# Recognition of a Holliday junction resolvase by a helical minibinder

The target is a Holliday junction resolvase, or one domain of it: MNTLEFKLNLRPQAHQSFKIGRGGIKYKPKKIVDYQNYLRTLVGEQLPNNFVIIPAGTPIIVEYIEYSYAYLKSTPKKRRVPNMPKVTKPDLQDNLNKAFFDALEGLLYEQDQNIVEIKNMSKFYSDSDYIKVKFVY

The starting design is a minibinder of 69 residues: DREREERERRERELRERLRNYYRFYRWLLGQYATNTDGKNKEYYAKDIVNSARKMVELVRELEELAAQQ

Backbone model:
Amino acid sequence: MNTLEFKLNLRPQAHQSFKIGRGGIKYKPKKIVDYQNYLRTLVGEQLPNNFVIIPAGTPIIVEYIEYSYAYLKSTPKKRRVPNMPKVTKPDLQDNLNKAFFDALEGLLYEQDQNIVEIKNMSKFYSDSDYIKVKFVY
Amino acid sequence: DREREERERRERELRERLRNYYRFYRWLLGQYATNTDGKNKEYYAKDIVNSARKMVELVRELEELAAQQ
Repeated sequence: MNTLEFKLNLRPQAHQSFKIGRGGIKYKPKKIVDYQNYLRTLVGEQLPNNFVIIPAGTPIIVEYIEYSYAYLKSTPKKRRVPNMPKVTKPDLQDNLNKAFFDALEGLLYEQDQNIVEIKNMSKFYSDSDYIKVKFVY
Repeated sequence: DREREERERRERELRERLRNYYRFYRWLLGQYATNTDGKNKEYYAKDIVNSARKMVELVRELEELAAQQ
């Protein structure tokens, strides 16, 4: 049993639909491409030198994934409770998770379909922007 | 003022991103050099090329920001 746990200091972003380019070819918007590329650098920095990409067919369990956003300026300091639930966009299931797990294909695992279970997922405000995640495989 | 503070914040962000891409690039070169699986080498090669391109882009952005002074 192997585990990988990351804290990634960046503001979580949701998936953006592909755009239709010249000749009808689909392409990702630059904003999401830049996000996913930078995300890969933060994960890569925390991988061991002898890390081997998790091959197709190996089941991966995500023990938790946490999307933290810094408290809004409008939130009074008295009301800034730890991990204050973020009840606004972006959507957790379809948008945040898709952007995040797609970004790690070819770096951490061969295919995001390796992921067979996500035990806990959450989206909240805290003192800073980050993503925390734990993989078990 | 506000404009100077914004330029300084952007510069810090760009330099941090450049540093992270550089460290990732170096790690990727190590992975590529030691990996014998052709599929894994292909993954690393794509990131190597992409990271190099991003570093050039970030340097250009820093140059543009410096020219605003």

The site on the target comprises helical residues from K30 to E45, a loop from L47 to I53, and the loop residues G106 and L107. It offers charged groups, nonpolar surface and backbone available for hydrogen bonding, and the binder meets it with two helices. All structures and binding effects described here are computed, not measured in a laboratory. Each variant is compared with the parent sequence, the best design up to that point.

## N20H/Y21V/K54M

N20H/Y21V/K54M, applied to the starting design, is predicted to yield a tighter binder. In the binder's first helix, N20 packs against and hydrogen-bonds to target Y38, whereas H20 spans target Y38, L42 and E45 and hydrogen-bonds to E45. V21 keeps the tyrosine's contact with target T41 but gives up N37 and Y38. In the second helix, M54 rests on target N37, replacing a lysine that pairs with target D34 but lies near the like charge of K30. Broader packing and less repulsion may both help, though the credit cannot be divided. This variant becomes the parent sequence.

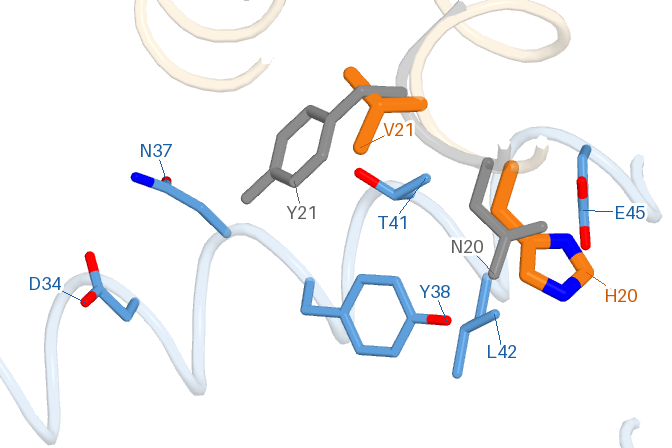
N20H and Y21V, with old side chains in gray, new ones in orange, and target residues including Y38, T41, L42 and E45 in blue. In every panel, a dashed line is a polar contact in that particular model; the text counts only contacts that most of the models share.

## V21A/Y43L/E57N

V21A/Y43L/E57N leaves the modelled hold on the target about as it was. Binder A21 only grazes target T41, and L43 in the second helix retains little of the tyrosine's packing on target I53, G106 and E110. N57 removes a negative charge near target D34, which may offset those losses. The parent sequence stays.

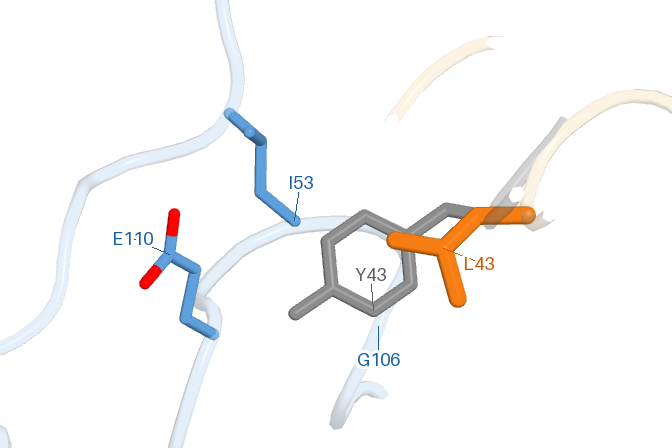
Y43L with target I53, G106 and E110.

## R17M/H20T/E42A

For the R17M/H20T/E42A variant, we'd expect weaker binding than the parent's. In the first helix, binder M17 packs on target Y38 as arginine does, and binder position 42 makes no lasting contact either way. The shorter T20 touches only target E45, without the hydrogen bond, and the pose shifts. Lost reach at position 20 is a plausible cause. The changes are dropped.

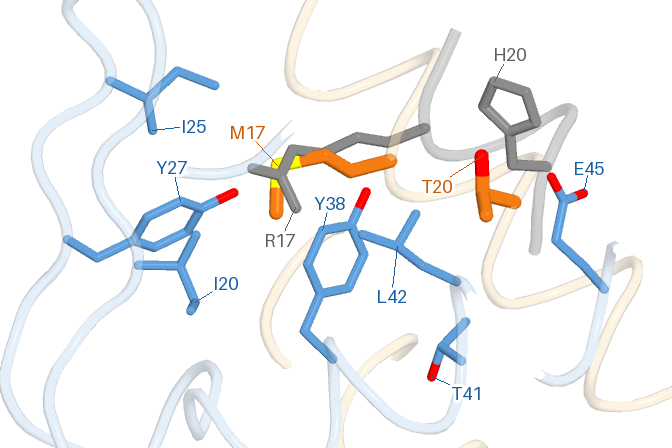
H20T and R17M with target residues including Y38, L42 and E45.

## R17S/W27Y/Y44T

R17S/W27Y/Y44T is predicted to yield a much looser binder and is set aside. Binder S17 still meets target Y38 and adds a hydrogen bond. However, Y27 loses the tryptophan's contact with target L47, T44 loses the tyrosine's contact with target I53, and binder Q31 no longer bonds to the backbone of target F51. The smaller side chains appear unable to hold this target loop.

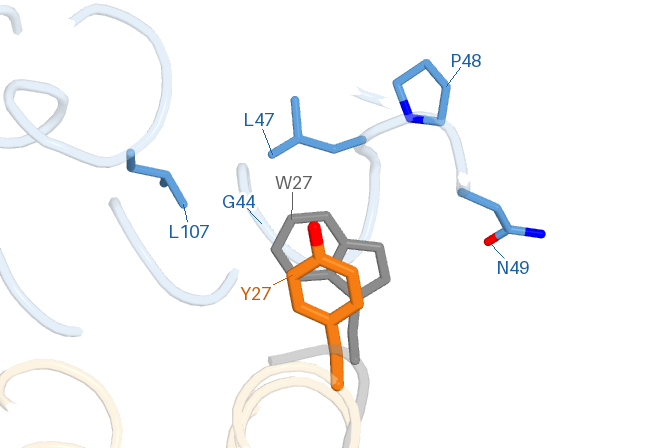
W27Y with target G44, L47, P48, N49 and L107.

## F24K/Q31H/Y43H

F24K/Q31H/Y43H leaves the predicted hold far looser, and no reliable pose emerges. In the parent, binder F24 lies against target R40, T41, G44 and L107, Q31 bonds to the target backbone, and Y43 covers target I53. A lysine would probably be costly in the phenylalanine's packed position, but without a pose the explanation is tentative. The parent sequence is retained.

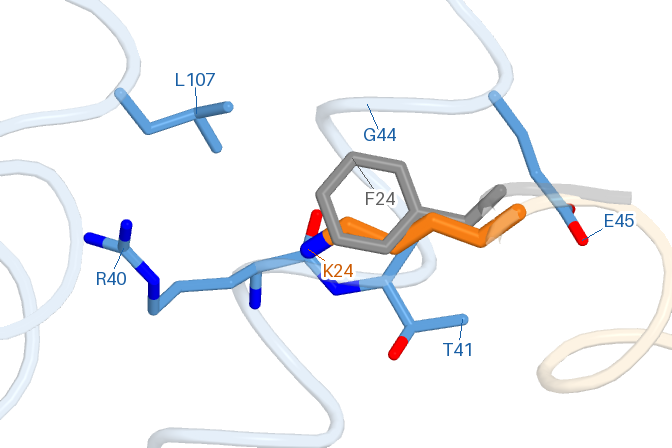
F24K with target R40, T41, G44, E45 and L107.

## Y43E/E57K

For Y43E/E57K, we'd expect binding to be weaker. Binder E43 only brushes target R40 and G106, giving up the ring's packing. K57 exchanges one unfavorable neighbor for another, since the glutamate lies near target D34 and the lysine near target K30. Binder W27 and Q31 gain contacts, apparently too little to compensate, and neither change is kept.

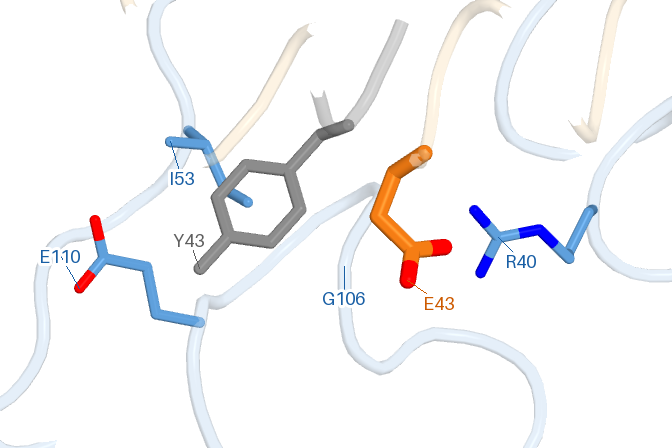
Y43E with target R40, I53, G106 and E110.

## D47W/E63Q

D47W/E63Q yields a tighter binder in the prediction. In the second helix, binder D47 forms a salt bridge with target R40. W47 instead packs on R40 and target G106 and hydrogen-bonds to the G106 backbone. An indole suits such a spot, offering a flat face to arginine and an NH to a carbonyl. Binder position 63 makes no steady contact before or after. Both changes are carried forward.

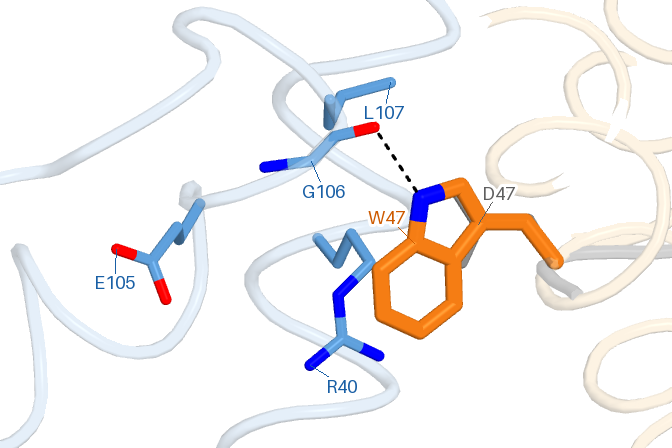
D47W with target R40, E105, G106 and L107.

## W47D

W47D leaves the computed hold looser. The salt bridge to target R40 returns, while the packing and the bond to target G106 disappear. Because binder Q63 is still present, this reversal isolates the benefit of tryptophan. An exposed ion pair competes with water, which may explain why it is worth less here. W47 stays.

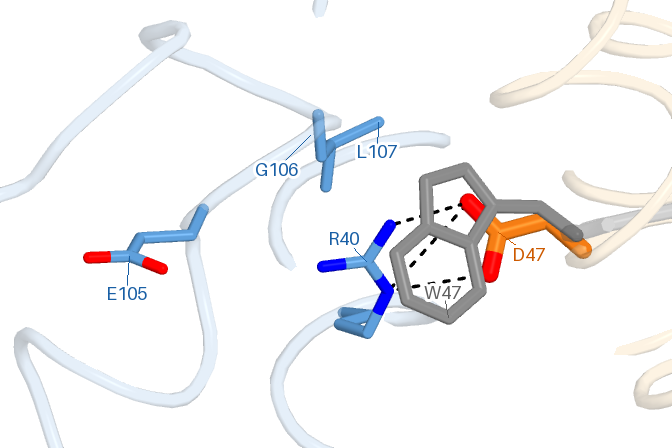
W47D with target R40, E105, G106 and L107.

## R23F/Y43W/M54E

For R23F/Y43W/M54E, we'd expect far weaker binding, with no dependable pose. In the parent, binder R23 is at the edge of target E45, Y43 packs on target I53 and G106, and M54 packs on target N37. Tryptophan might crowd its position, and E54 might be repelled by target D34, but there are no new contacts to check these ideas against. The variant is discarded.

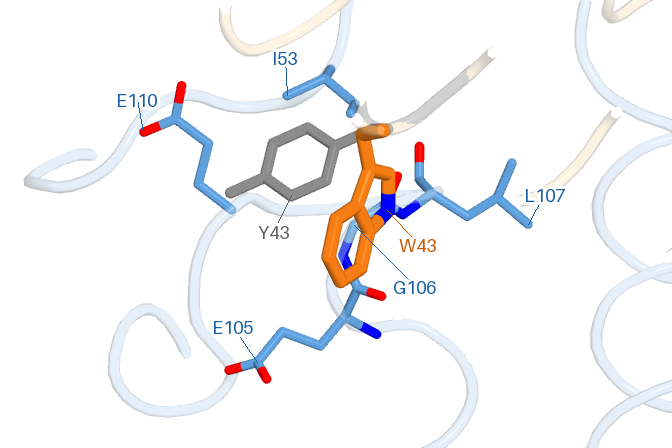
Y43W, laid onto the earlier design's pose, with target I53, E105, G106, L107 and E110.

## N35S

N35S, applied to the parent sequence, is predicted to yield a tighter binder and is carried forward. The residue sits in the loop between the binder's helices and makes no steady target contact in either form, so its own contacts do not explain the gain.

The effect may be indirect, because the modelled interface differs elsewhere. Binder Y43 now packs on target F51, V52, I53 and L107 and bonds to the L107 backbone. Binder W27 bonds to target N49, Q31 to the backbone of target N50, and Y44 to that of target F51.

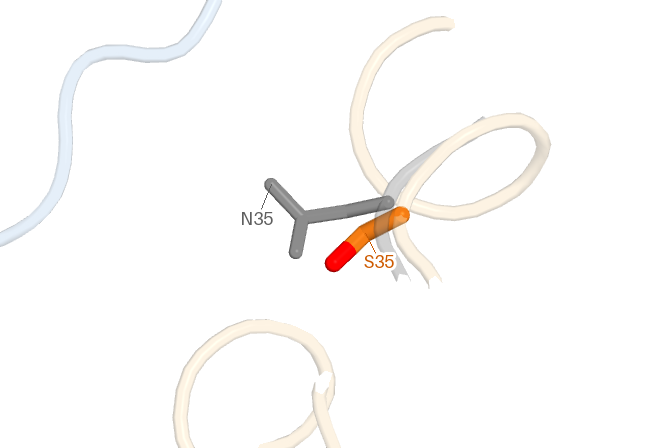
N35S, with the old binder laid onto the new pose and no target residue close enough to draw.

## R17E/H20S

R17E/H20S leaves the predicted hold much looser. Binder E17 still packs on target Y38, but S20 hardly reaches target Y38, L42 or E45 and loses the hydrogen bond. As with threonine, a short side chain seems unable to span this patch, although the charge reversal at 17 may share the blame. Neither change is kept.

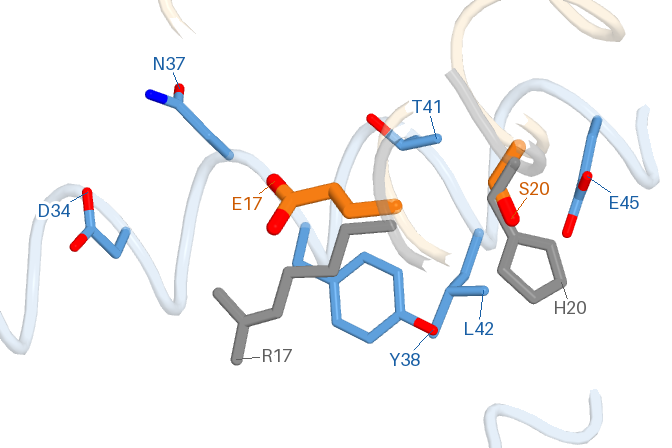
H20S and R17E with target residues including D34, Y38, L42 and E45.

## R10Q/Y43V/E61Q

For R10Q/Y43V/E61Q, we'd expect much weaker binding. Binder Q10 removes a like charge near target K30, while Q61 gives up both a salt bridge to K30 and a repulsion from target D34. V43 merely grazes target G106, and binder W27 and Q31 lose their hydrogen bonds to the target loop. The earlier variant with L43 was tolerated, but this parent's tyrosine is more extensively engaged and may be harder to replace. The parent sequence stands.

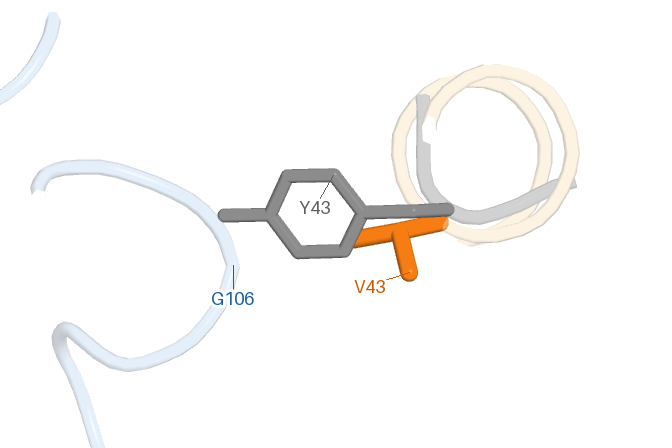
Y43V near target G106, with the old binder laid onto the new pose.

## F24Q

F24Q is predicted to yield a far looser binder, for which no trustworthy pose is found. In the parent, binder F24 packs on target G44 and E45. Glycine leaves a flat opening on a helix that a ring can cover, and a flexible polar side chain, whether glutamine or lysine, is probably a poor substitute. This single change ties the predicted loss to position 24, and F24 is retained.

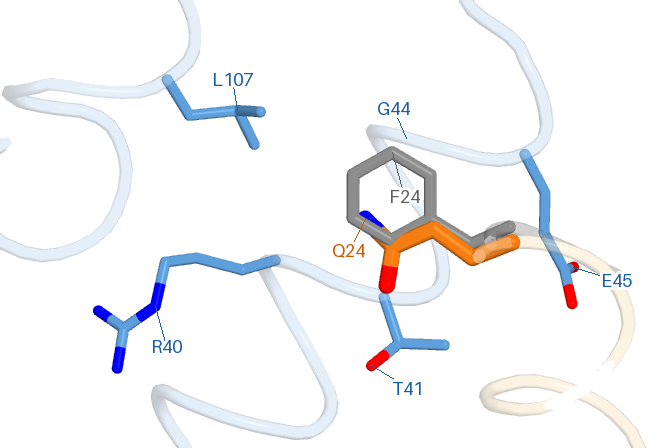
F24Q with target R40, T41, G44, E45 and L107.

## Y43D/K46F/E61R

Y43D/K46F/E61R leaves the modelled hold much looser and is not adopted. Binder D43 abandons the tyrosine's largely nonpolar patch and scarcely meets target G106, while F46 loses the lysine's faint contact with G106. R61 turns the salt bridge to target K30 into a like-charge encounter. Binder W27 and Q31 again lose their hydrogen bonds, so packing and charge may both contribute.

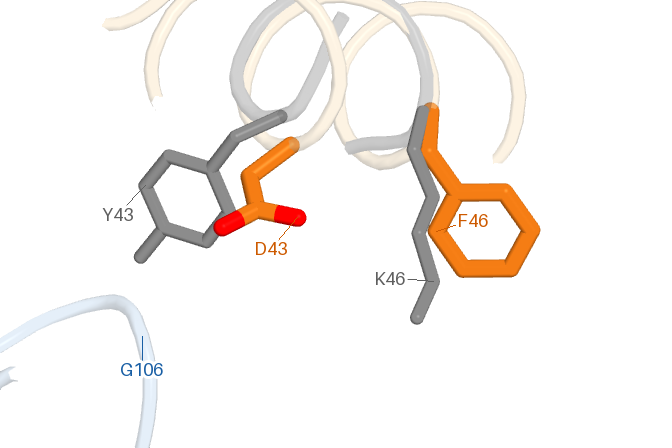
Y43D and K46F near target G106, with the old binder laid onto the new pose.

## R17Q/W47D/M54K

For R17Q/W47D/M54K, we'd expect weaker binding. Binder Q17 keeps the contact with target Y38, and K54 loses the methionine's contact with target N37. D47 trades packing on target R40, G106 and L107, along with the backbone bond, for a salt bridge to R40. The result agrees with W47D alone, and the parent sequence is kept.

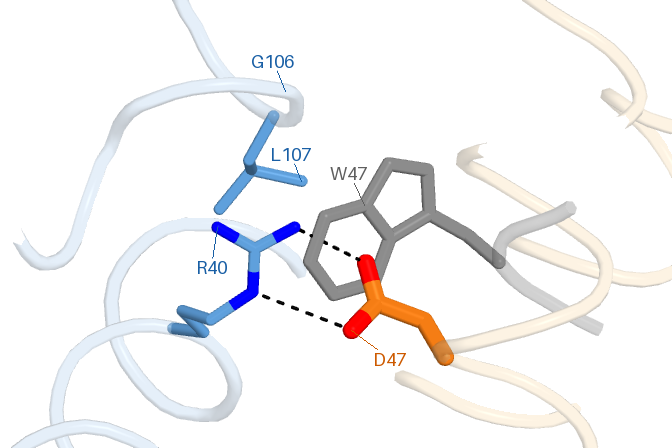
W47D with target R40, G106 and L107.

## E16Q/R17N/Y44F

E16Q/R17N/Y44F is predicted to yield a much looser binder. Binder Q16 and N17 meet target Y38 much as their predecessors do. F44 lacks the hydroxyl and loses the bond to the backbone of target F51, while binder N40 and Y43 lose contact with target V52. The hydroxyl may help position this loop, although the changes in the first helix cannot be excluded as causes. The variant is dropped.

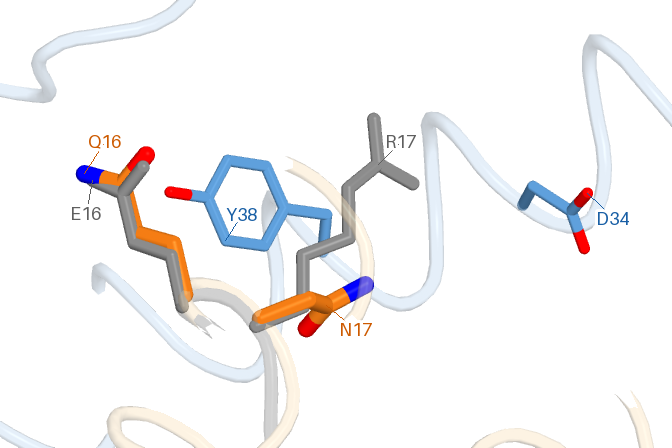
R17N and E16Q with target D34 and Y38.

## V21H/Q31S

V21H/Q31S leaves the computed hold looser. Binder H21 keeps the packing on target T41 and adds a hydrogen bond to it. S31, presumably too short, loses target N49 and the N50 backbone, and the bond from binder W27 to N49 goes too. The losses along the loop seem to outweigh the new bond, and the parent sequence stays.

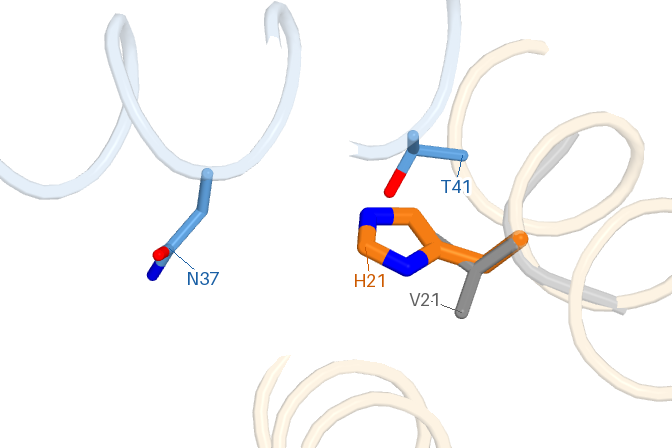
V21H with target N37 and T41.

## W27F/Y43R

For W27F/Y43R, we'd expect weaker binding. Binder F27 has no NH to offer target N49 and packs on target L107 instead of L47. R43 pairs with target E105 and touches G106, but leaves the tyrosine's nonpolar patch. The pose shifts, and the new salt bridge apparently cannot make up for the lost loop contacts. Both changes are set aside.

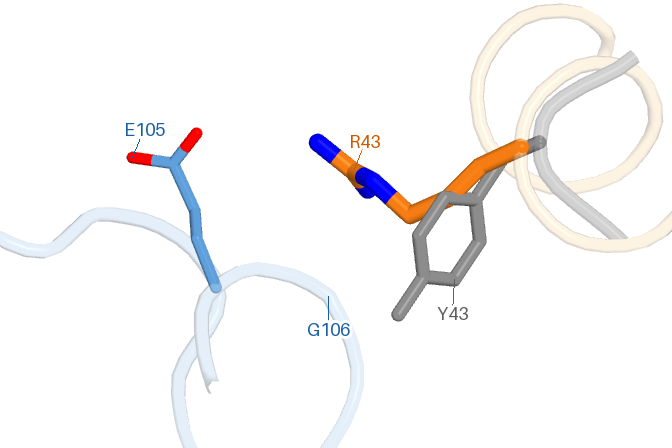
Y43R near target E105 and G106, with the old binder laid onto the new pose.

## E57Q

E57Q is predicted to yield a binder equivalent to the parent. Binder E57 only skims target K30, and Q57 makes no steady contact, so this charge appears to matter little. The parent sequence is unchanged.

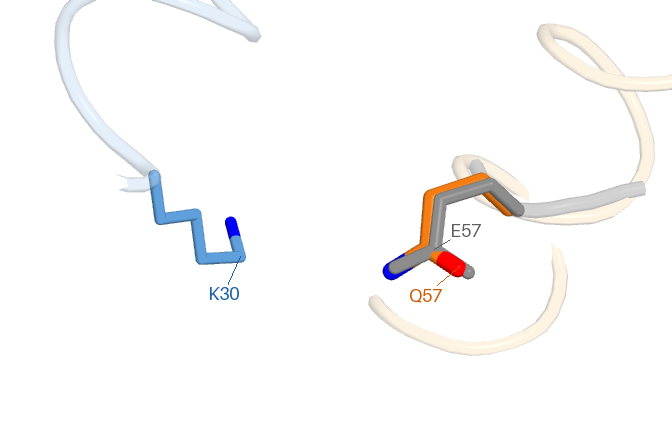
E57Q with target K30.

## The resulting design

The best design carries N20H/Y21V/N35S/D47W/K54M/E63Q. It is predicted to bind far better than the starting design, with a confidently modelled interface.

Its sequence is: DREREERERRERELRERLRHVYRFYRWLLGQYATSTDGKNKEYYAKWIVNSARMMVELVRELQELAAQQ

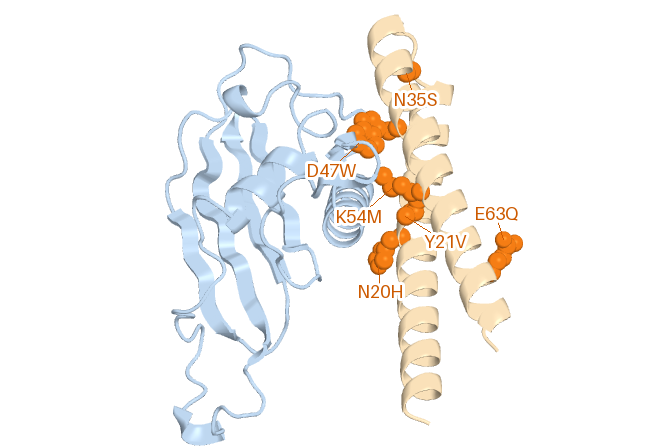
The whole final complex, with the target in pale blue, the binder in pale orange, and side chains that differ from the start as orange spheres.

## What this target wants from a binder

The predictions favor aromatic packing, often combined with a hydrogen bond. The clearest evidence is for phenylalanine at binder position 24, over target G44 and E45, and tryptophan at 47, against target R40, G106 and L107. Serine at 35 in the binder's loop is also favored on its own, without a direct contact to explain it.

Combined changes suggest further preferences. Binder H20 has the reach to span target Y38, L42 and E45, with compact V21 beside it on target T41 and uncharged M54 on target N37. The target loop from L47 to I53 appears best held by binder W27, Q31, Y43 and Y44, which supply both packing and hydrogen-bond donors. Every variant replacing binder R17 fares worse, but none tests it alone, while the charge at 57 seems dispensable.

The predictions disfavor flexible polar residues at binder position 24, short ones at 20 and 31, charged ones at 43, and an aspartate at 47 in exchange for the indole. Charges facing target K30 and D34 call for care, because either sign can find a like-charged neighbor there.